Mutating a nanobody against an Impact N-terminal domain-containing protein

The target was an Impact N-terminal domain-containing protein from the FCB group, possibly a single domain of it: MKETVSGTPVLEKQSRFLACGTPFSSGDDPKELTGLLSKQYRLKKASHLSWAVRLSNGTEVKNDGGESGSGRCILDVMREMDVENCLVLVARWYGGKHLGGLRFRIYRRTTAELISSFSSPL

The starting nanobody, numbered sequentially along its chain, was: QVQLVETGGGLVQPGGSLKLSCAASGSISSFAYMGWYRQAPGKQRELVATMFSDGSTYSEDSVKGRFTISRDNAKNTVYLQMNSLKPEDTAVYYCNAFGRGLLGDDYWGQGTQVTVSS

Co-folded model of the target and the binder:
Amino acid sequence: MKETVSGTPVLEKQSRFLACGTPFSSGDDPKELTGLLSKQYRLKKASHLSWAVRLSNGTEVKNDGGESGSGRCILDVMREMDVENCLVLVARWYGGKHLGGLRFRIYRRTTAELISSFSSPL
Amino acid sequence: QVQLVETGGGLVQPGGSLKLSCAASGSISSFAYMGWYRQAPGKQRELVATMFSDGSTYSEDSVKGRFTISRDNAKNTVYLQMNSLKPEDTAVYYCNAFGRGLLGDDYWGQGTQVTVSS
Repeated sequence: MKETVSGTPVLEKQSRFLACGTPFSSGDDPKELTGLLSKQYRLKKASHLSWAVRLSNGTEVKNDGGESGSGRCILDVMREMDVENCLVLVARWYGGKHLGGLRFRIYRRTTAELISSFSSPL
Repeated sequence: QVQLVETGGGLVQPGGSLKLSCAASGSISSFAYMGWYRQAPGKQRELVATMFSDGSTYSEDSVKGRFTISRDNAKNTVYLQMNSLKPEDTAVYYCNAFGRGLLGDDYWGQGTQVTVSS
């Protein structure tokens, strides 16, 4: 059973965001681990499930979850903070207001806050 | 302190083209992303296109296929090539940059007017 973590929810213009993460190794399946996070943190009704993976072997994978640019933002923060061997997923529940470019800032912030909350090096 | 300066705005006929430039006073590689916003009279400022640090781009659906964002790192400049211009593209166009890291912040240019009119 993989250890999972979540951050503090972020509310912006009636949209809610939640970052969560789990260790990710070579050979792991992103679909399985995003499914685990979705069940663990009850993300089934989220409007978007965006995620990224960085591995120490140089592999990087991202998925925007239908929100263009979001997976890029998650991956960029993982690079900037030198986080590897982890899948980070950010869920968004749409609140009825268009965020436009503000979404990039929010995806970056919620990812950075999650990573800053890690209690020990993985 | 980073300064962003837009140039290349003007008056153009429908179907015409313009190329906007945004010159940064510092290295553009220090930003997480740069991009273009626009604001028409009486409307809210809206995202047009974004260039991420690895060179990947995003464009809003209303301009996809017509506008292209690009960059020249040596000149610390980001561009917006605007083709097949329509009257609804009339707006003040603003350059934006966002800093890296946990405490990143927005930087904005002063804007350049684009008018698409017969």

Every structure and binding outcome here came from prediction rather than measurement.

Given p.Phe98His + p.Gly101Ile, both in the nanobody's CDR3, the first variant was expected to surpass the starting design in binding. His98 kept phenylalanine's contact with target Arg105 but lost the one with Arg108. Ile101 retained the backbone hydrogen bond to target Glu80 and added packing against Val77. That extra nonpolar contact may have helped, though neither mutation was tested alone. The variant became the incumbent, the design on which the next round was built.

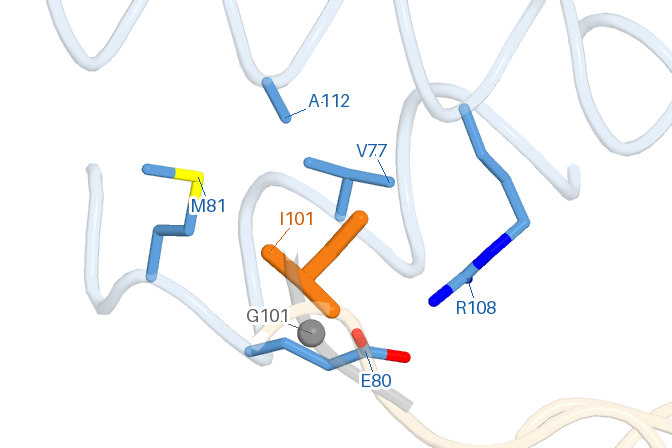
The p.Gly101Ile site near target Val77 and Glu80, with the old side chain gray, the new one orange and target residues blue. These views use one predicted model apiece and draw its polar contacts as dashes; some don't hold up in repeat predictions, and the text doesn't count them.

Round 2 introduced p.Tyr33Arg + p.Arg100Trp + p.Asp106Phe, and the predicted effect was strongly unfavorable. No reliable complex emerged. In the incumbent, CDR1's Tyr33 had rested on target Phe104 and Arg108, while in CDR3 Arg100 touched target Glu80 and Asp106 formed a salt bridge with target Arg105. Adding a positive charge and removing a negative one probably suited this arginine-rich surface poorly.

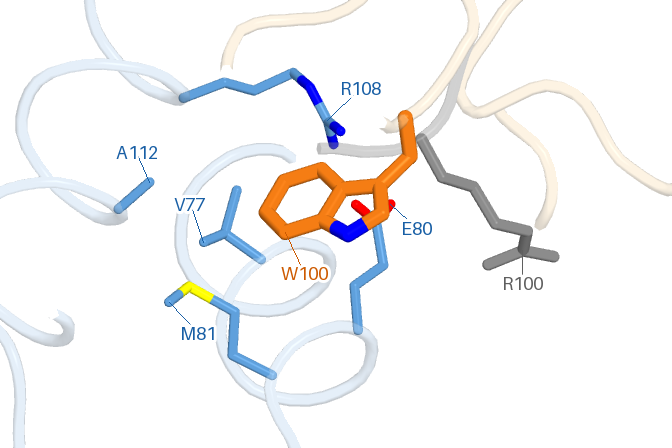
The p.Arg100Trp site near target Glu80 and Arg108, overlaid on the earlier pose.

In round 3, p.Asp54Trp + p.Ile101His appeared to leave predicted affinity far lower, again without a dependable pose. Tryptophan could not reproduce the salt bridge from CDR2's Asp54 to target Arg72, and histidine put a polar ring where isoleucine had met target Val77. Either could have been responsible.

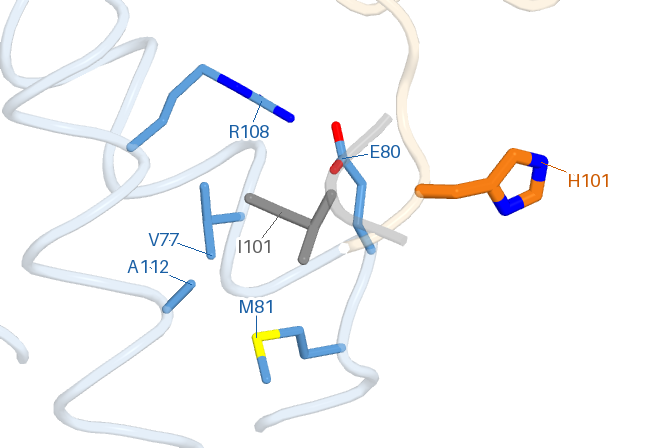
The p.Ile101His site near target Val77 and Glu80, overlaid on the earlier pose.

What p.Ala32Ile + p.Arg100Lys did in round 4 was sharply reduce predicted binding. The variant could not be placed with confidence. CDR1's Ala32 had only grazed target Asp76, Glu80 and Arg108, and isoleucine may have been too bulky there. Lysine preserved the positive charge beside target Glu80, so the old contacts offered no clear explanation.

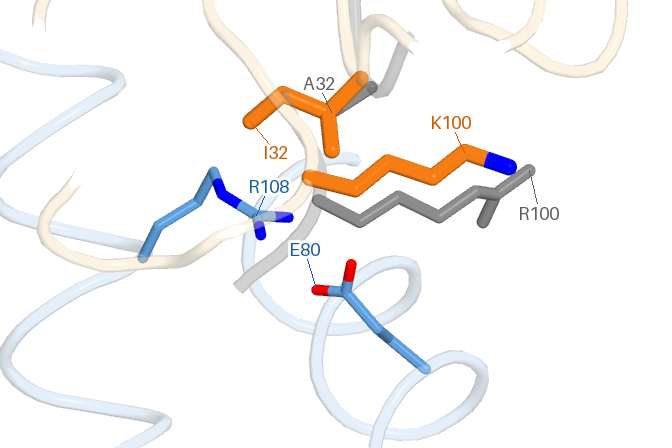
The p.Ala32Ile and p.Arg100Lys sites with target Glu80 and Arg108.

With p.Tyr33Leu + p.Ser53Thr + p.Arg100Gln, the round 5 variant was expected to bind far better than the incumbent. Leu33 still met target Phe104 but left Arg108, which the binder's Ala32 now contacted. In CDR2, Ser53 had hardly reached target Asp76, whereas threonine, with its added methyl, both packed against it and formed a hydrogen bond. Gln100 kept the contact with target Glu80.

Elsewhere, binder Tyr37 and Asn96 gained hydrogen bonds to target Arg105, while framework Leu47 lost target Phe104. The gain plausibly reflected a closer polar fit overall, and all three mutations were carried forward.

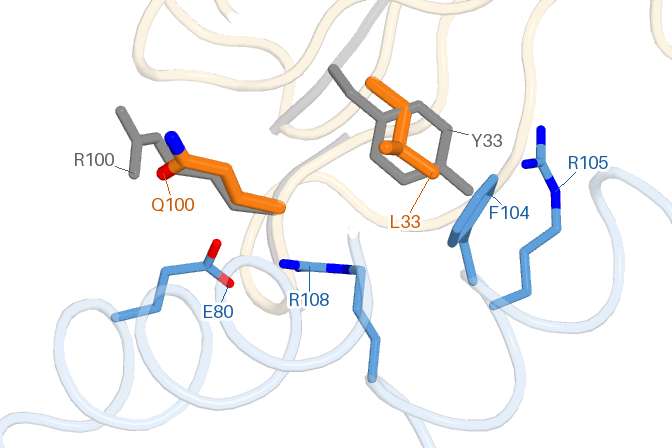
The p.Tyr33Leu and p.Arg100Gln sites with target Glu80, Phe104 and Arg108.

For round 6's p.Leu33Asp + p.Phe52Gln, the modelled effect was highly unfavorable, and no convincing pose was found. Both original side chains had lain against target Phe104, with CDR2's Phe52 also covering target Gly69, Arg72 and Cys73. Polar replacements would be costly to bury against an aromatic ring, which likely contributed.

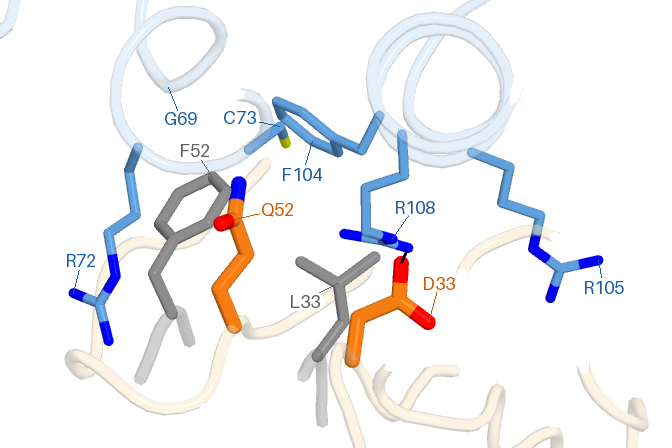
The p.Phe52Gln and p.Leu33Asp sites around target Arg72 and Phe104.

Predicted affinity came out much lower in round 7, with p.Asp54Arg + p.Tyr58Val + p.Ile101Val. The binding geometry was unresolved. Arginine put a like charge where Asp54 had paired with target Arg72. Valine probably lacked the reach of CDR2's Tyr58, which had spanned target Ser68, Arg103 and Phe104. Position 101's bond to target Glu80 used the backbone, so that shortening was less obviously harmful.

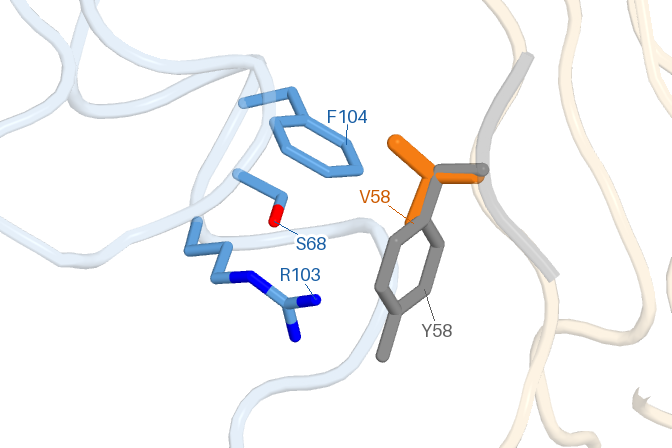
The p.Tyr58Val site near target Ser68, Arg103 and Phe104, overlaid on the earlier pose.

In round 8, p.Leu33Ile + p.Thr53Ser + p.Tyr58Gln reduced predicted binding. Ile33 still touched target Phe104, and Ser53 kept the hydrogen bond to target Asp76 without the packing. Gln58 bonded to target Ser68 but gave up Arg103 and Phe104. Binder Ala32 and Tyr37 also lost their contacts, though Ile101 regained target Val77. Thinner coverage of target Phe104 was one plausible cause.

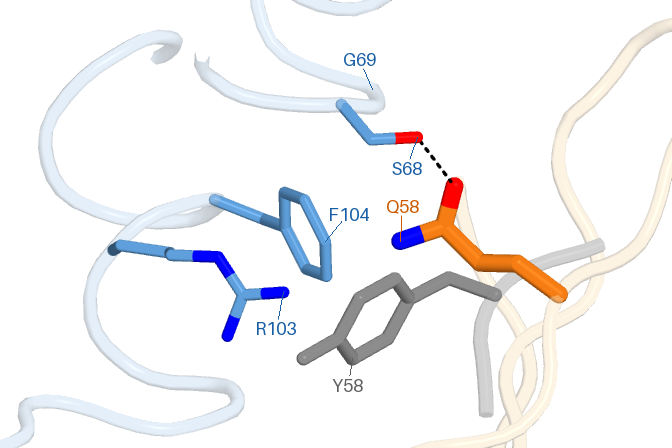
The p.Tyr58Gln site with target Ser68, Arg103 and Phe104.

Given p.Ala32Thr + p.Phe52Gly + p.Thr53Val, the round 9 variant was expected to fall far short of the incumbent. It yielded no trustworthy complex. Glycine removed the side chain lying between target Arg72 and Phe104, valine lacked a hydroxyl for target Asp76, and threonine added bulk beside target Arg108. Any of these might have unsettled the interface.

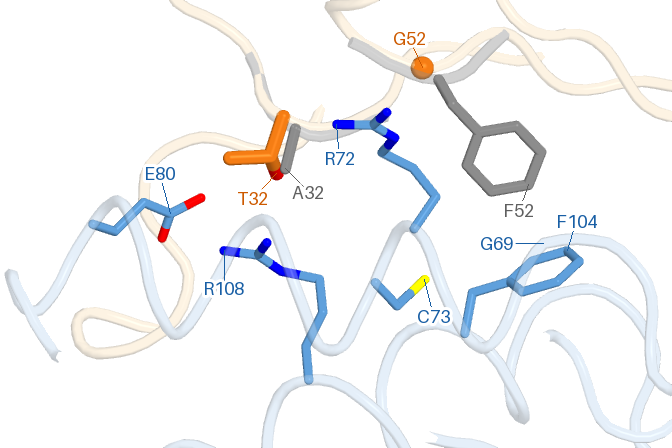
The p.Phe52Gly and p.Ala32Thr sites near target Arg72, Phe104 and Arg108, overlaid on the earlier pose.

Round 10 brought p.Phe52Ile + p.Leu102Ile, with a favorable predicted effect. Ile52 held target Arg72 and Phe104 while releasing Gly69 and Cys73. CDR3 position 102 had no persistent target contact before or after. Binder Leu33 now also reached target Arg105 and Arg108, and Leu47 met the target's Leu102, although Tyr58 lost target Arg103. A smaller hydrophobic residue at 52 may have let the surfaces settle differently. This variant became the incumbent.

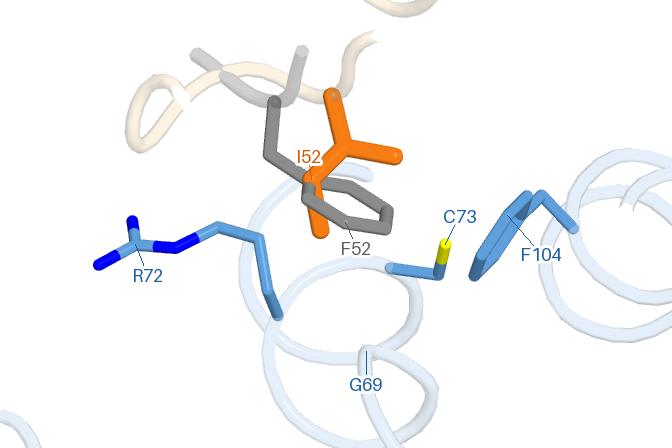
The p.Phe52Ile site with target Gly69, Arg72, Cys73 and Phe104.

It seemed that p.Asp54Glu + p.His98Gln, in round 11, left predicted affinity far lower. Glu54 made a salt bridge with target Arg72, where aspartate had by then only been packing. Gln98 hydrogen-bonded to target Arg108, but histidine had packed against both Arg105 and Arg108 and bonded to the former. Binder Tyr58 shifted from target Ser68 toward Gly100 and Gly101, and Ala32 lost target Arg108. The new salt bridge apparently could not offset these changes.

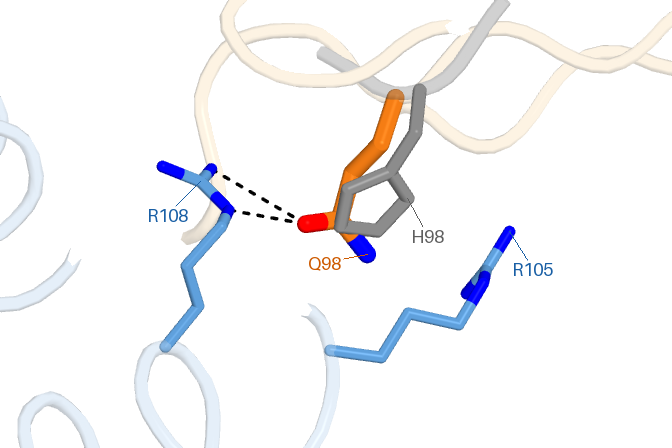
The p.His98Gln site with target Arg105 and Arg108.

What p.His98Glu + p.Gln100Arg + p.Ile101Gly did in round 12 was weaken modelled binding. Glu98 formed salt bridges with target Arg105 and Arg108, and Arg100 still touched target Glu80. Gly101 preserved the backbone bond to that glutamate but lost isoleucine's packing against target Ala112. Charge pairs must repay the cost of shedding water, and here they may not have covered the lost packing.

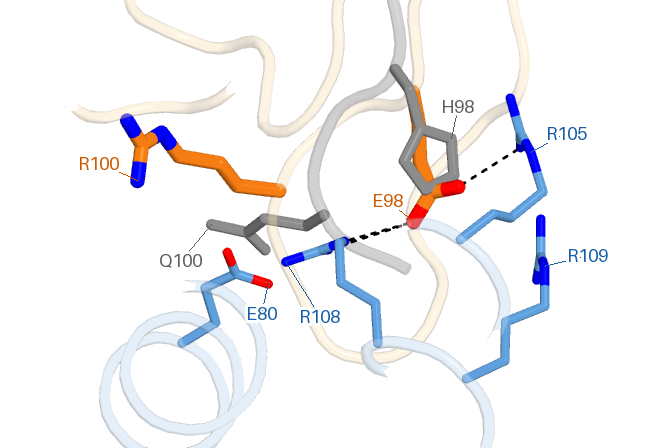
The p.His98Glu and p.Gln100Arg sites with target Glu80, Arg105 and Arg108.

With p.Thr50Glu + p.Asp54Glu + p.Tyr58Trp, round 13 was expected to bind far less well than the incumbent. No pose was credible. CDR2's Thr50 and Tyr58 had both rested on target Phe104, so a charge and a larger ring may have disturbed that patch. The longer Glu54, facing target Arg72, had also featured in round 11's decline.

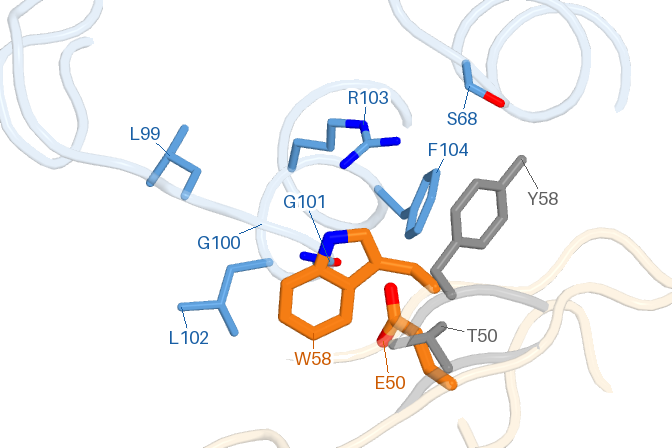
The p.Tyr58Trp and p.Thr50Glu sites near target Ser68 and Phe104, overlaid on the earlier pose.

In round 14, the predicted effect of p.Thr53Tyr + p.Gln100Arg was strongly unfavorable. Tyr53 only brushed target Asp76, losing threonine's hydrogen bond and packing, while Arg100 contacted target Glu80 as glutamine had. The contacts pointed toward position 53, but arginine could not be cleared, having also been present in round 12.

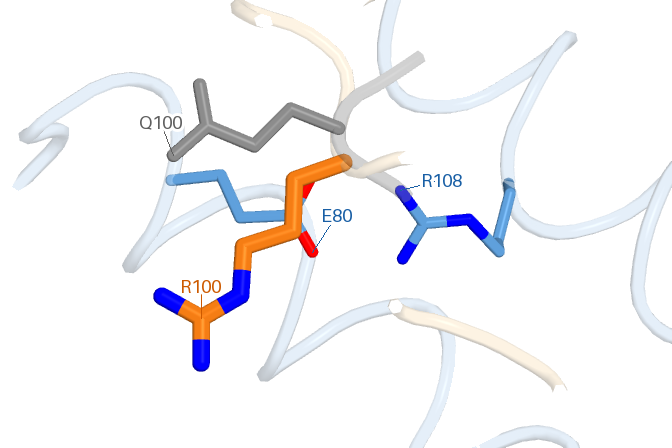
The p.Gln100Arg site with target Glu80 and Arg108.

Round 15's p.Thr53Ser + p.Tyr58Phe left predicted affinity about where it was, and the incumbent stayed. Ser53 kept the hydrogen bond to target Asp76 but not the packing. Phe58 lost the hydrogen bond to target Ser68 while still lying against it and Phe104. Binder His98 switched its hydrogen bond from target Arg105 to Arg108. Read alongside round 8, this suggested that the ring at 58 mattered more than its hydroxyl.

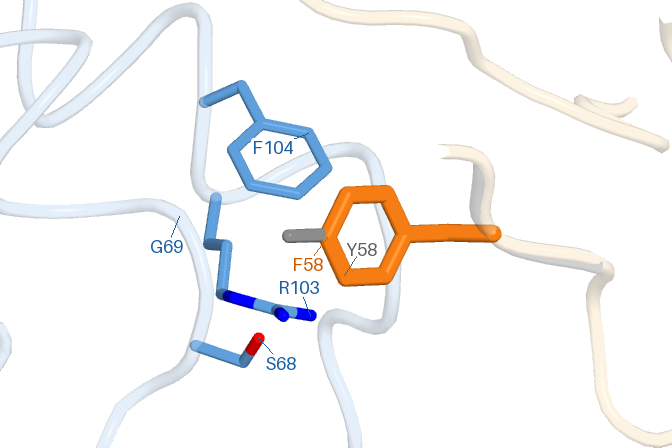
The p.Tyr58Phe site with target Ser68 and Phe104.

In round 16, p.Thr50Gly + p.Gly99Asn cut predicted binding severely, leaving the pose uncertain. Glycine removed Thr50's contact with target Phe104. CDR3's Gly99 had scarcely met target Arg108, but it may have permitted a loop shape that asparagine disfavored.

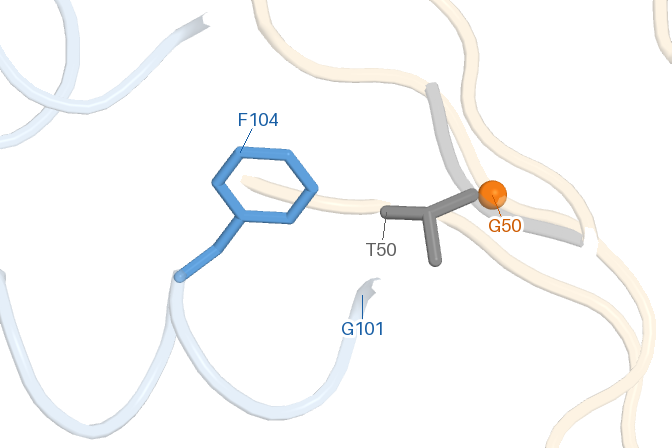
The p.Thr50Gly site near target Gly101 and Phe104, overlaid on the earlier pose.

Given p.Ile102Leu + p.Asp106Leu, round 17 was expected to trail the incumbent by a wide margin. The complex was again poorly defined. Binder position 102 had no lasting contact, and earlier incumbents had carried leucine there. The likelier cause was losing Asp106's salt bridge to target Arg105, as in round 2.

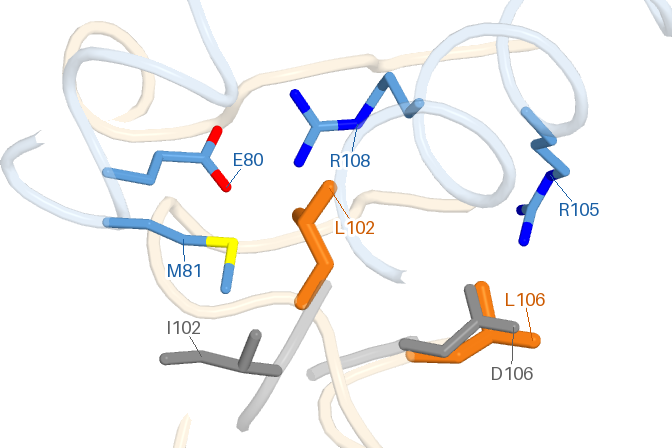
The p.Ile102Leu and p.Asp106Leu sites near target Glu80 and Arg105, overlaid on the earlier pose.

For p.Thr50Val + p.Asp54His in round 18, the computed effect was very unfavorable. Val50 kept target Phe104 and added Gly101, while His54 kept target Arg72 and added a hydrogen bond to it. Binder Tyr58 moved from target Ser68 toward the target's His98, Gly100 and Gly101, and framework Glu60 lost target Gly100. The drift resembled round 11, but the contacts did not fully explain so large a decline.

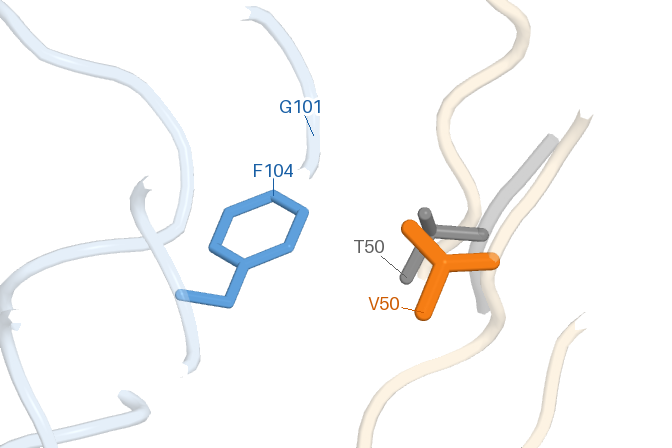
The p.Thr50Val site with target Gly101 and Phe104.

The best design overall was that of round 10, with a confidently modelled interface and predicted binding far better than the start. It carried p.Tyr33Leu + p.Phe52Ile + p.Ser53Thr + p.Phe98His + p.Arg100Gln + p.Gly101Ile + p.Leu102Ile: QVQLVETGGGLVQPGGSLKLSCAASGSISSFALMGWYRQAPGKQRELVATMITDGSTYSEDSVKGRFTISRDNAKNTVYLQMNSLKPEDTAVYYCNAHGQIILGDDYWGQGTQVTVSS

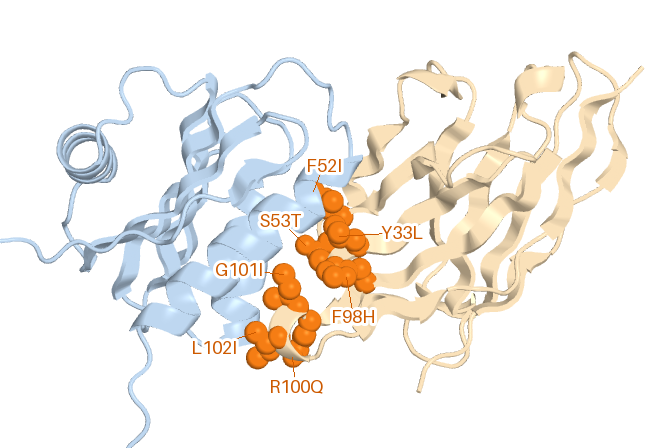
The final complex, with the target pale blue, the binder pale orange and the side chains that differ from the start as orange spheres.

Because mutations always came in groups, preferences at single positions remained inferences. The predictions favored surrounding target Phe104 with compact hydrophobic residues at binder positions 33 and 52, threonine at 50, and tyrosine or phenylalanine at 58. They favored a small hydroxyl-bearing residue at 53 for target Asp76, and aspartate at 54 beside target Arg72. Target Arg105 and Arg108 were best served by binder Ala32, Leu33, Asn96, His98 and Asp106. Near target Glu80, the preference was for Gln100 and Ile101, the latter combining a backbone hydrogen bond with nonpolar packing.

The predictions argued against placing charge or removing side chains around target Phe104, enlarging binder positions 32 or 99, putting a bulky residue at 53, replacing Asp54 or Asp106, and trading close packing for extra salt bridges.